# Fitting a nanobody to the helical surface of a HEPN domain

The site on this target, an Apea-like HEPN domain-containing protein from an Omnitrophica bacterium, posed a mixed chemical problem. Its helices displayed a tryptophan and several aliphatic side chains, with charged residues close by. A binder had to cover the nonpolar surface without leaving those charges cut off from water or a partner.

Target sequence: MTFLNEIYGTYRQVARFLTEMDATKGETHQLNSGRMSELNDYAYFILLFGQLEDFVNRKYEETIGQWDDPFEVTAFAHRVNLLYDQESEVTESILFYYDIRCDIAHGYAASGRLHKGIQISDVYEDIRVIVSGHA

Starting nanobody (VHH): QVQLQESGGGLVQAGGSLRLSCAASGITISTAHLAWYRQTPGKQRERIAIIATDGETRYVDSVKGRFTISRDDAKNTMYLQMNSLIPEDTAVYYCNLILVRDAPGTEFWGRGTQVTVSS

Residues are numbered sequentially along each chain, without an antibody numbering scheme. All structures, and all gains or losses in binding, were computed rather than measured.

In the starting model, binder A35, Y37, R47, I50 and R58 gathered around target W67. Binder H33 lay against target I64 and L82, while CDR3 reached target K59 and the stretch from L83 to D85.

## The salt bridges and the aliphatic patch

Predicted binding to the target, given R58A/R101G, dropped. In CDR2, R58 had lain against target W67, hydrogen-bonded to its backbone and paired with target D68 and E72. In CDR3, R101 had paired with target D85. The mutant could not be placed reliably, plausibly because neither replacement supplies charge or reach, and the start remained the running best.

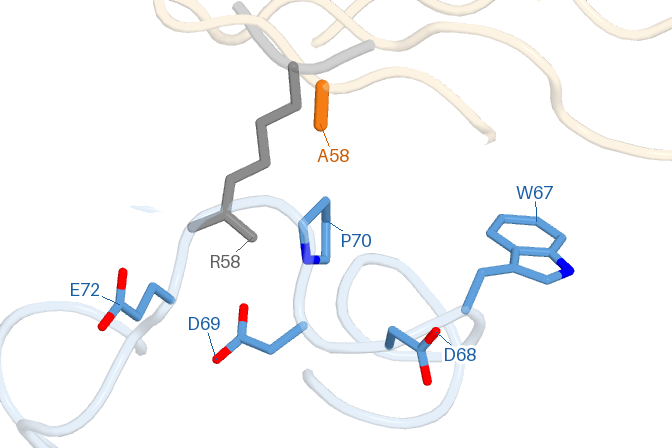
Binder R58A near target W67, D68 and E72, with the old side chain in gray, the new one in orange and target residues in blue. These views use one predicted model apiece and draw its polar contacts as dashes; only those that persist from model to model count as bonds in the text.

What happened to modelled binding with H33F/D54N was that it went up, and this mutant became the running best. In CDR1, F33 gave up the histidine's hydrogen bond to the backbone of target L82, but covered target T63 and L83 as well as I64 and L82. In CDR2, N54 grazed target L82, where D54 had made no lasting contact.

The nanobody also shifted. Its I50 reached target I64, and its E56 met target L82 and hydrogen-bonded to H78. Binder R58 and R101 lost their hydrogen bonds to the target backbone, and P104 left target L83. A nonpolar ring probably suited the aliphatic patch, although neither mutation was tested alone.

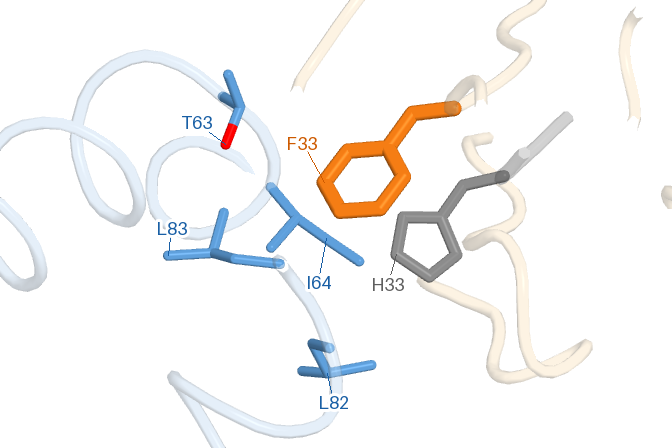
Binder H33F beside target T63, I64, L82 and L83.

## CDR2 and its neighbouring loops

Computed binding strength for the I50M/A52V mutant seemed lower than for the running best, which was kept. Binder M50 touched target I64 and W67 just as isoleucine had. V52 rested on target I64, where alanine had only brushed I64 and L82, but binder R58 lost its own contact with I64. The new side chains may have nudged the arginine aside.

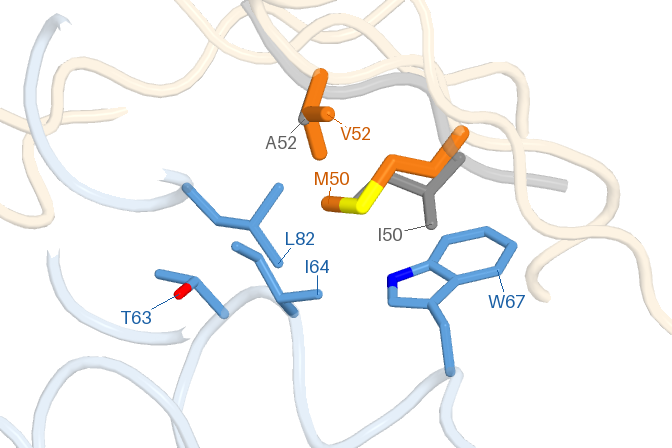
Binder I50M/A52V with target T63, I64, W67 and L82.

Given I50E/R101Y, predicted binding fell sharply, and no dependable complex emerged. Binder I50 had covered target I64 and W67, a costly place to bury a carboxylate. Tyrosine at binder position 101 could not preserve the salt bridge to target D85. Either effect could have contributed, and both mutations were discarded.

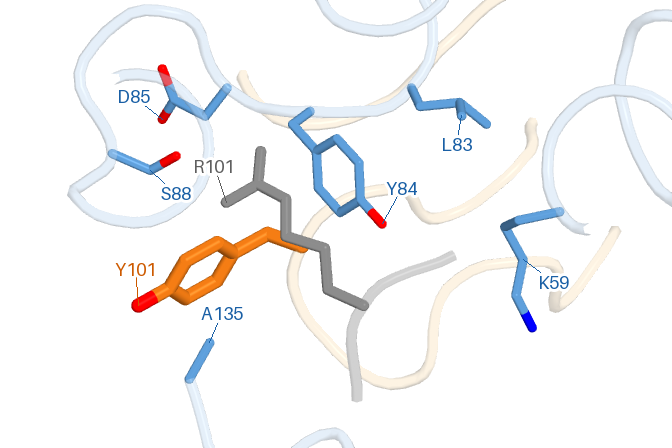
Binder R101Y near target K59, L83, Y84 and D85.

With F33M/I50Y/E56Y, modelled binding went far down, and the running best stood. The mutant exchanged the ring over the target's aliphatic patch for a flexible chain, put a bulky phenol beside target W67, and removed the glutamate that had bonded to target H78. Its position on the target was too uncertain to show which mattered most.

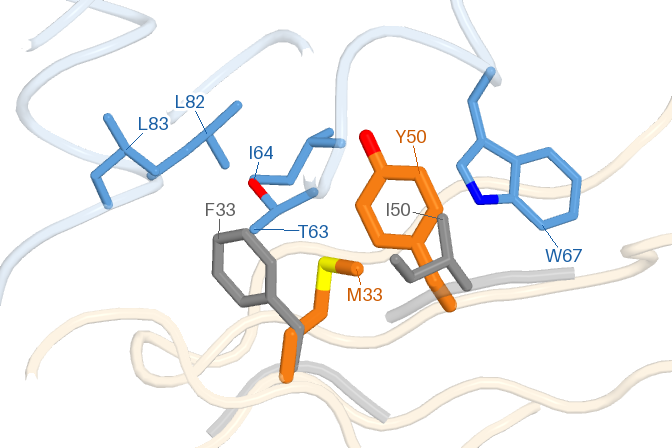
Binder F33M/I50Y with target T63, I64, W67, L82 and L83.

Predicted affinity for the F33Y/V100L mutant was much lower than for the running best, and the pair was dropped. Binder F33 had sat among mostly nonpolar target side chains, and the backbone of V100 had hydrogen-bonded to target K59. An added hydroxyl may have been hard to bury, or leucine may have crowded CDR3, but there was no trustworthy pose to check.

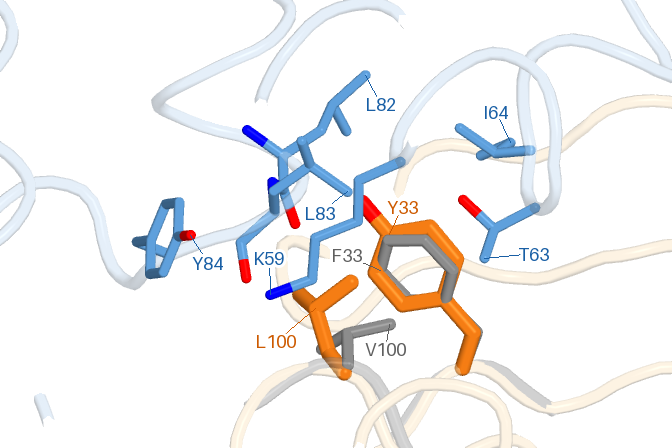
Binder F33Y/V100L, laid onto the earlier design's pose, with target K59, I64, L82 and L83.

Binding, given I50Y/A52F/T53R, was predicted to drop steeply, with no settled placement on the target. Binder I50 had fitted against target I64 and W67, while A52 and T53 had only skimmed the surface around target L82. Three large side chains probably overfilled this face of CDR2, and none was retained.

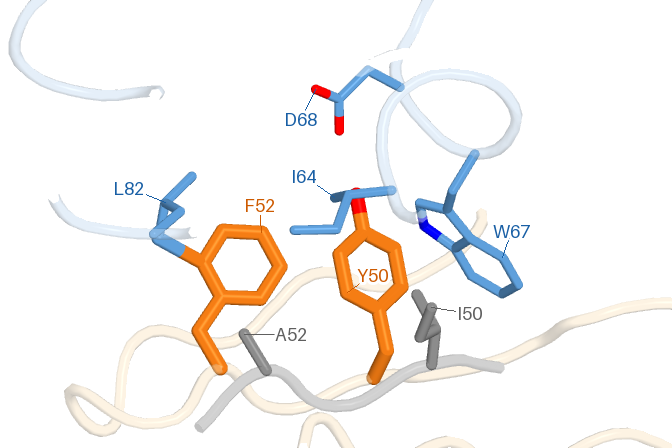
Binder I50Y/A52F with target I64, W67, D68 and L82.

What T53L/E56D/P104Q did to computed binding was to send it far down. Binder L53 reached target Y84, and Q104 brushed target K59 much as proline had. D56 still touched target L82 but lacked the hydrogen bond to H78, presumably because aspartate is shorter.

Elsewhere, binder N54 settled against target L82, and the backbone hydrogen bond to target K59 passed from binder V100 to D102. Framework residues Y37 and R47 lost their packing against target W67 and Q66, respectively. The gains in the loops may thus have come at the framework's expense, and the mutant was set aside.

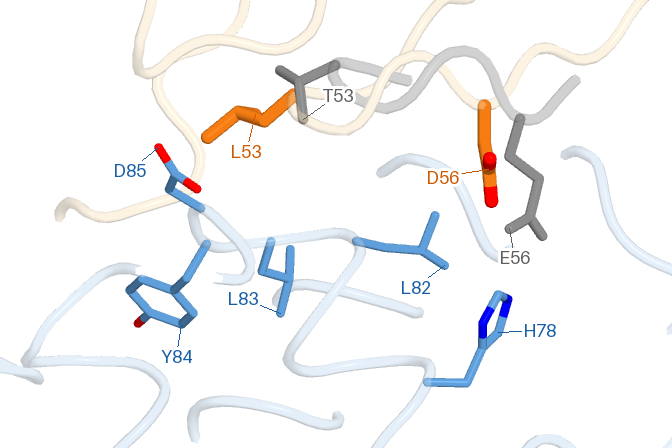
Binder E56D/T53L with target H78, L82, Y84 and D85.

Modelled binding for the A52I/E56S mutant looked far weaker than for the running best, which stayed in place. Serine was probably too short to bond to target H78 as glutamate had, and isoleucine, branched close to the backbone, may have fitted poorly where alanine had grazed target I64 and L82. The complex was too uncertain to confirm either idea.

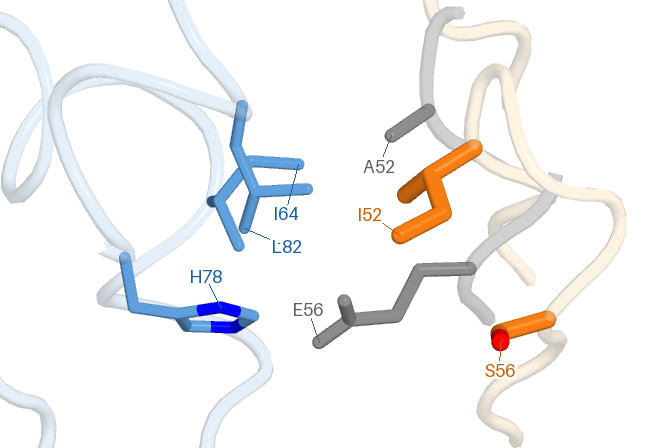
Binder E56S/A52I near target I64, H78 and L82.

## Around the target's tryptophan

Expected binding, given F33D/R58L, dropped heavily, and the mutant, which had no clear pose, was rejected. Aspartate brought a charge to the position facing the target's aliphatic patch. In the running best, binder R58 lay along target I64 and W67, hydrogen-bonded to Y60 and formed a salt bridge with D68. Leucine could imitate only the nonpolar part of that role.

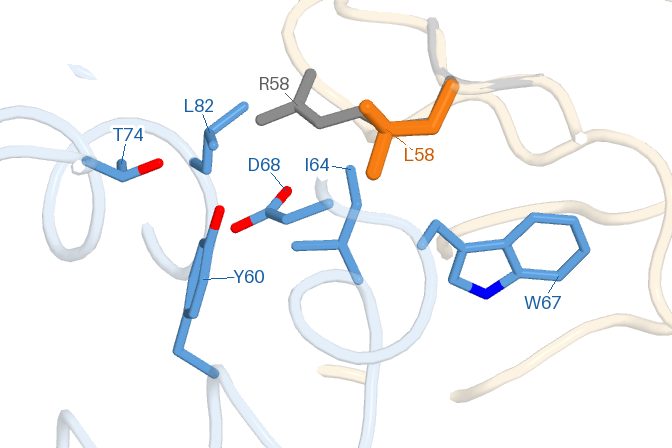
Binder R58L, laid onto the earlier design's pose, with target Y60, I64, W67 and D68.

With A35R/R58L, predicted binding went down a long way, and neither mutation was kept. Besides removing the partner of target D68, this mutant put a long, charged side chain where the small binder A35 had sat against target W67. Crowding of the tryptophan seemed likely, though no reliable structure showed it.

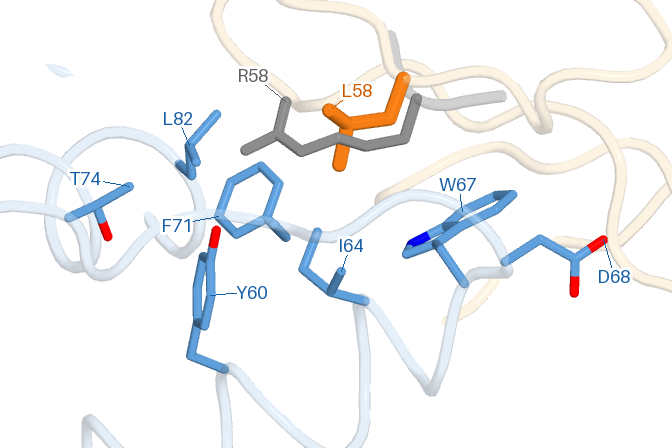
Binder R58L among target Y60, I64, W67, D68 and F71.

Computed binding strength for the F33H/I50L/R58Y mutant came out below that of the running best. The pose shifted, and the restored H33 regained its hydrogen bond to the backbone of target L82 while giving up T63 and L83. Binder L50 and Y58 both held target W67 but lost I64, and Y58 lacked the arginine's polar links to target Y60 and D68.

Binder E56 also left target H78 and L82, and CDR3 traded a hydrogen bond to target K59 for packing on L83 and Y84. The new contacts apparently did not repay the losses, and the mutant was not carried forward.

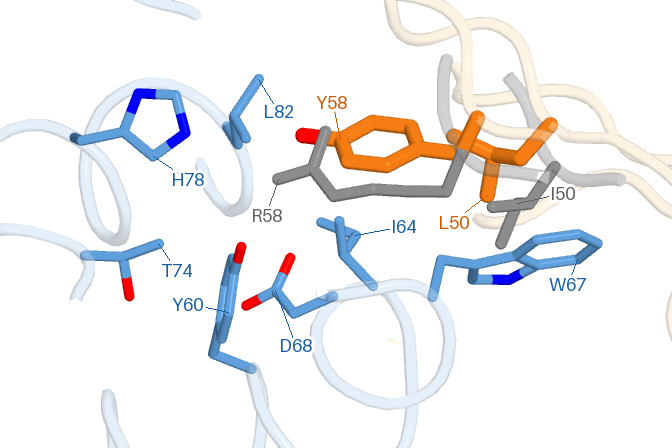
Binder R58Y/I50L with target Y60, I64, W67 and D68.

Given R58L/D102N, modelled binding fell greatly, leaving no credible pose and the running best unchanged. Binder D102 had made no steady contact with the target, so the loss of the arginine's links to target Y60 and D68 was the likelier cause. An effect of N102 on the shape of CDR3 could not be excluded.

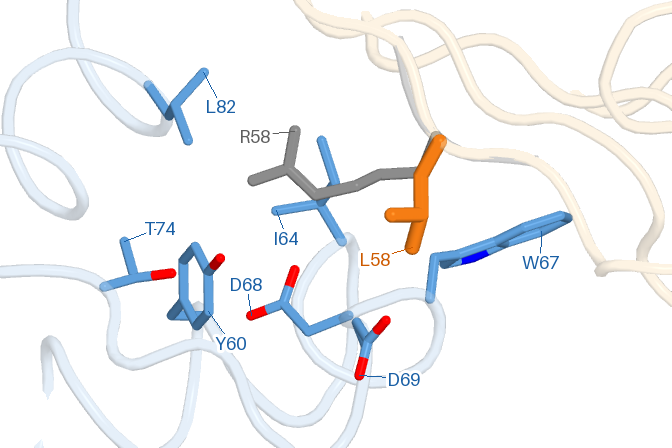
Binder R58L, superposed on the earlier design's pose, near target Y60, W67, D68 and D69.

What happened to predicted binding with F33Y/R58I was that it went far down, and this pair was discarded too. It combined two suspected liabilities: a hydroxyl on the ring facing the target's aliphatic patch, and no positive charge opposite target D68. Without a well-defined complex, their shares remained unclear.

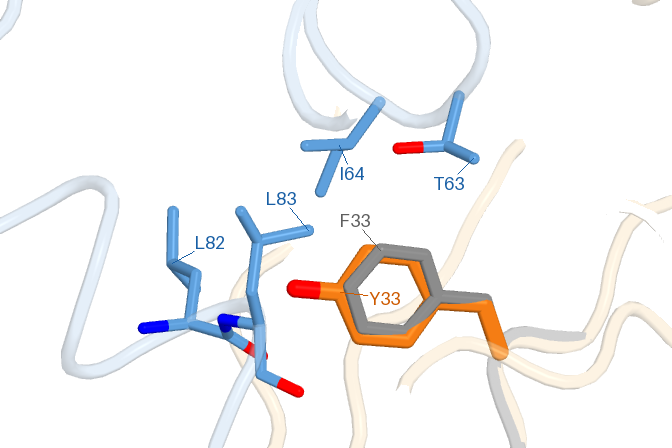
Binder F33Y, laid onto the earlier design's pose, with target T63, I64, L82 and L83.

## CDR3 and the flanks of the aliphatic patch

Predicted binding strength for the A52L/P104Q/G105T mutant was higher than for the running best, which it replaced. Binder L52 rested on target I64 and L82, which alanine had scarcely reached. T105 met target T63, where glycine had made no stable contact. Q104 only grazed target F55, K59 and G133, whereas proline had grazed K59.

Nearby, binder D102 gained target Y84, and A103 gained packing on target K59 and a backbone-to-backbone hydrogen bond with L83. In exchange, binder F33 let go of target T63 and L83, and I50 of target I64. Leucine may have filled spare room while CDR3 reseated, but no single mutation could be credited. P104Q had also appeared in an earlier mutant that fared badly.

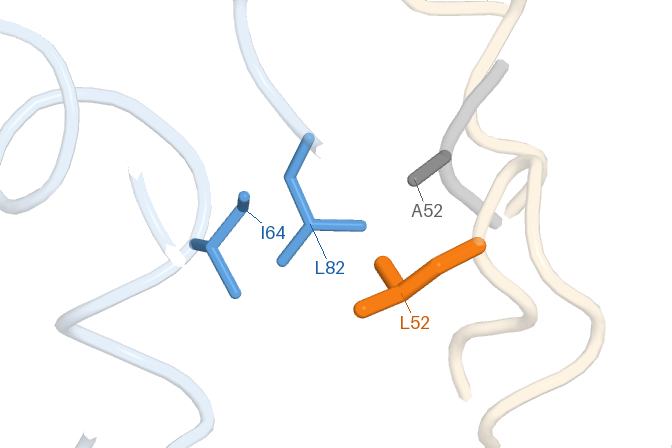
Binder A52L beside target I64 and L82.

Computed binding, given T53F/A103L, dropped sharply, and neither mutation was adopted. Binder T53 had lightly touched target L82, while A103 had nestled against target K59 and Y84 with its backbone bonded to L83. Leucine may have prised that close fit apart, or phenylalanine may have disturbed CDR2. The mutant could not be positioned well enough to tell.

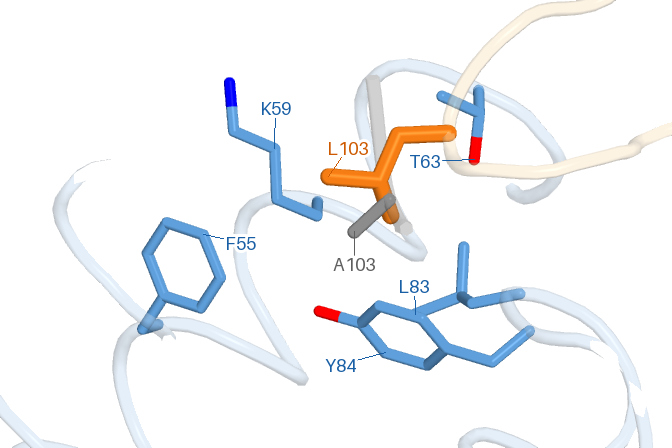
Binder A103L with target F55, K59, T63, L83 and Y84.

## The interface as a whole

The best design overall carried H33F/A52L/D54N/P104Q/G105T. It was predicted to bind far better than the start, with moderate confidence in its modelled interface.

Final sequence: QVQLQESGGGLVQAGGSLRLSCAASGITISTAFLAWYRQTPGKQRERIAIILTNGETRYVDSVKGRFTISRDDAKNTMYLQMNSLIPEDTAVYYCNLILVRDAQTTEFWGRGTQVTVSS

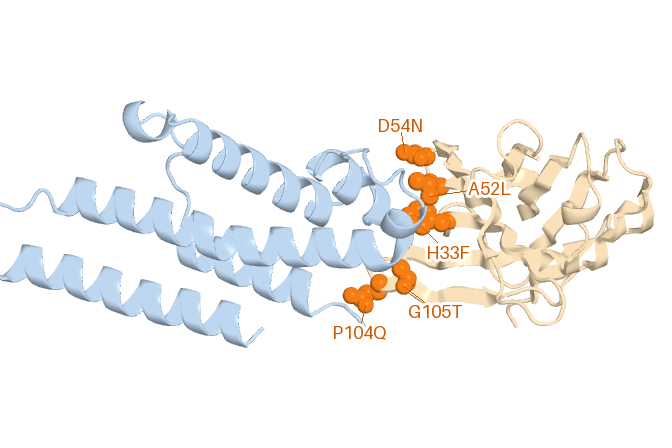
The whole final complex, with the target in pale blue, the binder in pale orange and side chains that differ from the start as orange spheres.

The predictions favored a binder that surrounded target W67 with a small A35, an aromatic Y37, an aliphatic I50 and the long side chains of R47 and R58. They also favored nonpolar cover for target I64 and L82, supplied by binder F33 and L52. At the edges, binder R58 paired with target D68, R47 bonded to the backbone of target Q66, and E56 reached target H78. In CDR3, a small A103 lay close to the backbone of target L83, with V100, D102 and T105 against target L83, Y84 and T63, respectively.

The predictions disfavored mutants that replaced binder R58, R101, E56 or I50, put a hydroxyl or a charge at position 33, or added bulk at 35, 53 or 103. At position 52, valine, isoleucine and phenylalanine appeared only in mutants predicted to be weaker, so size alone seemed insufficient. Every mutant carried several mutations, which made each of these preferences an inference from combinations.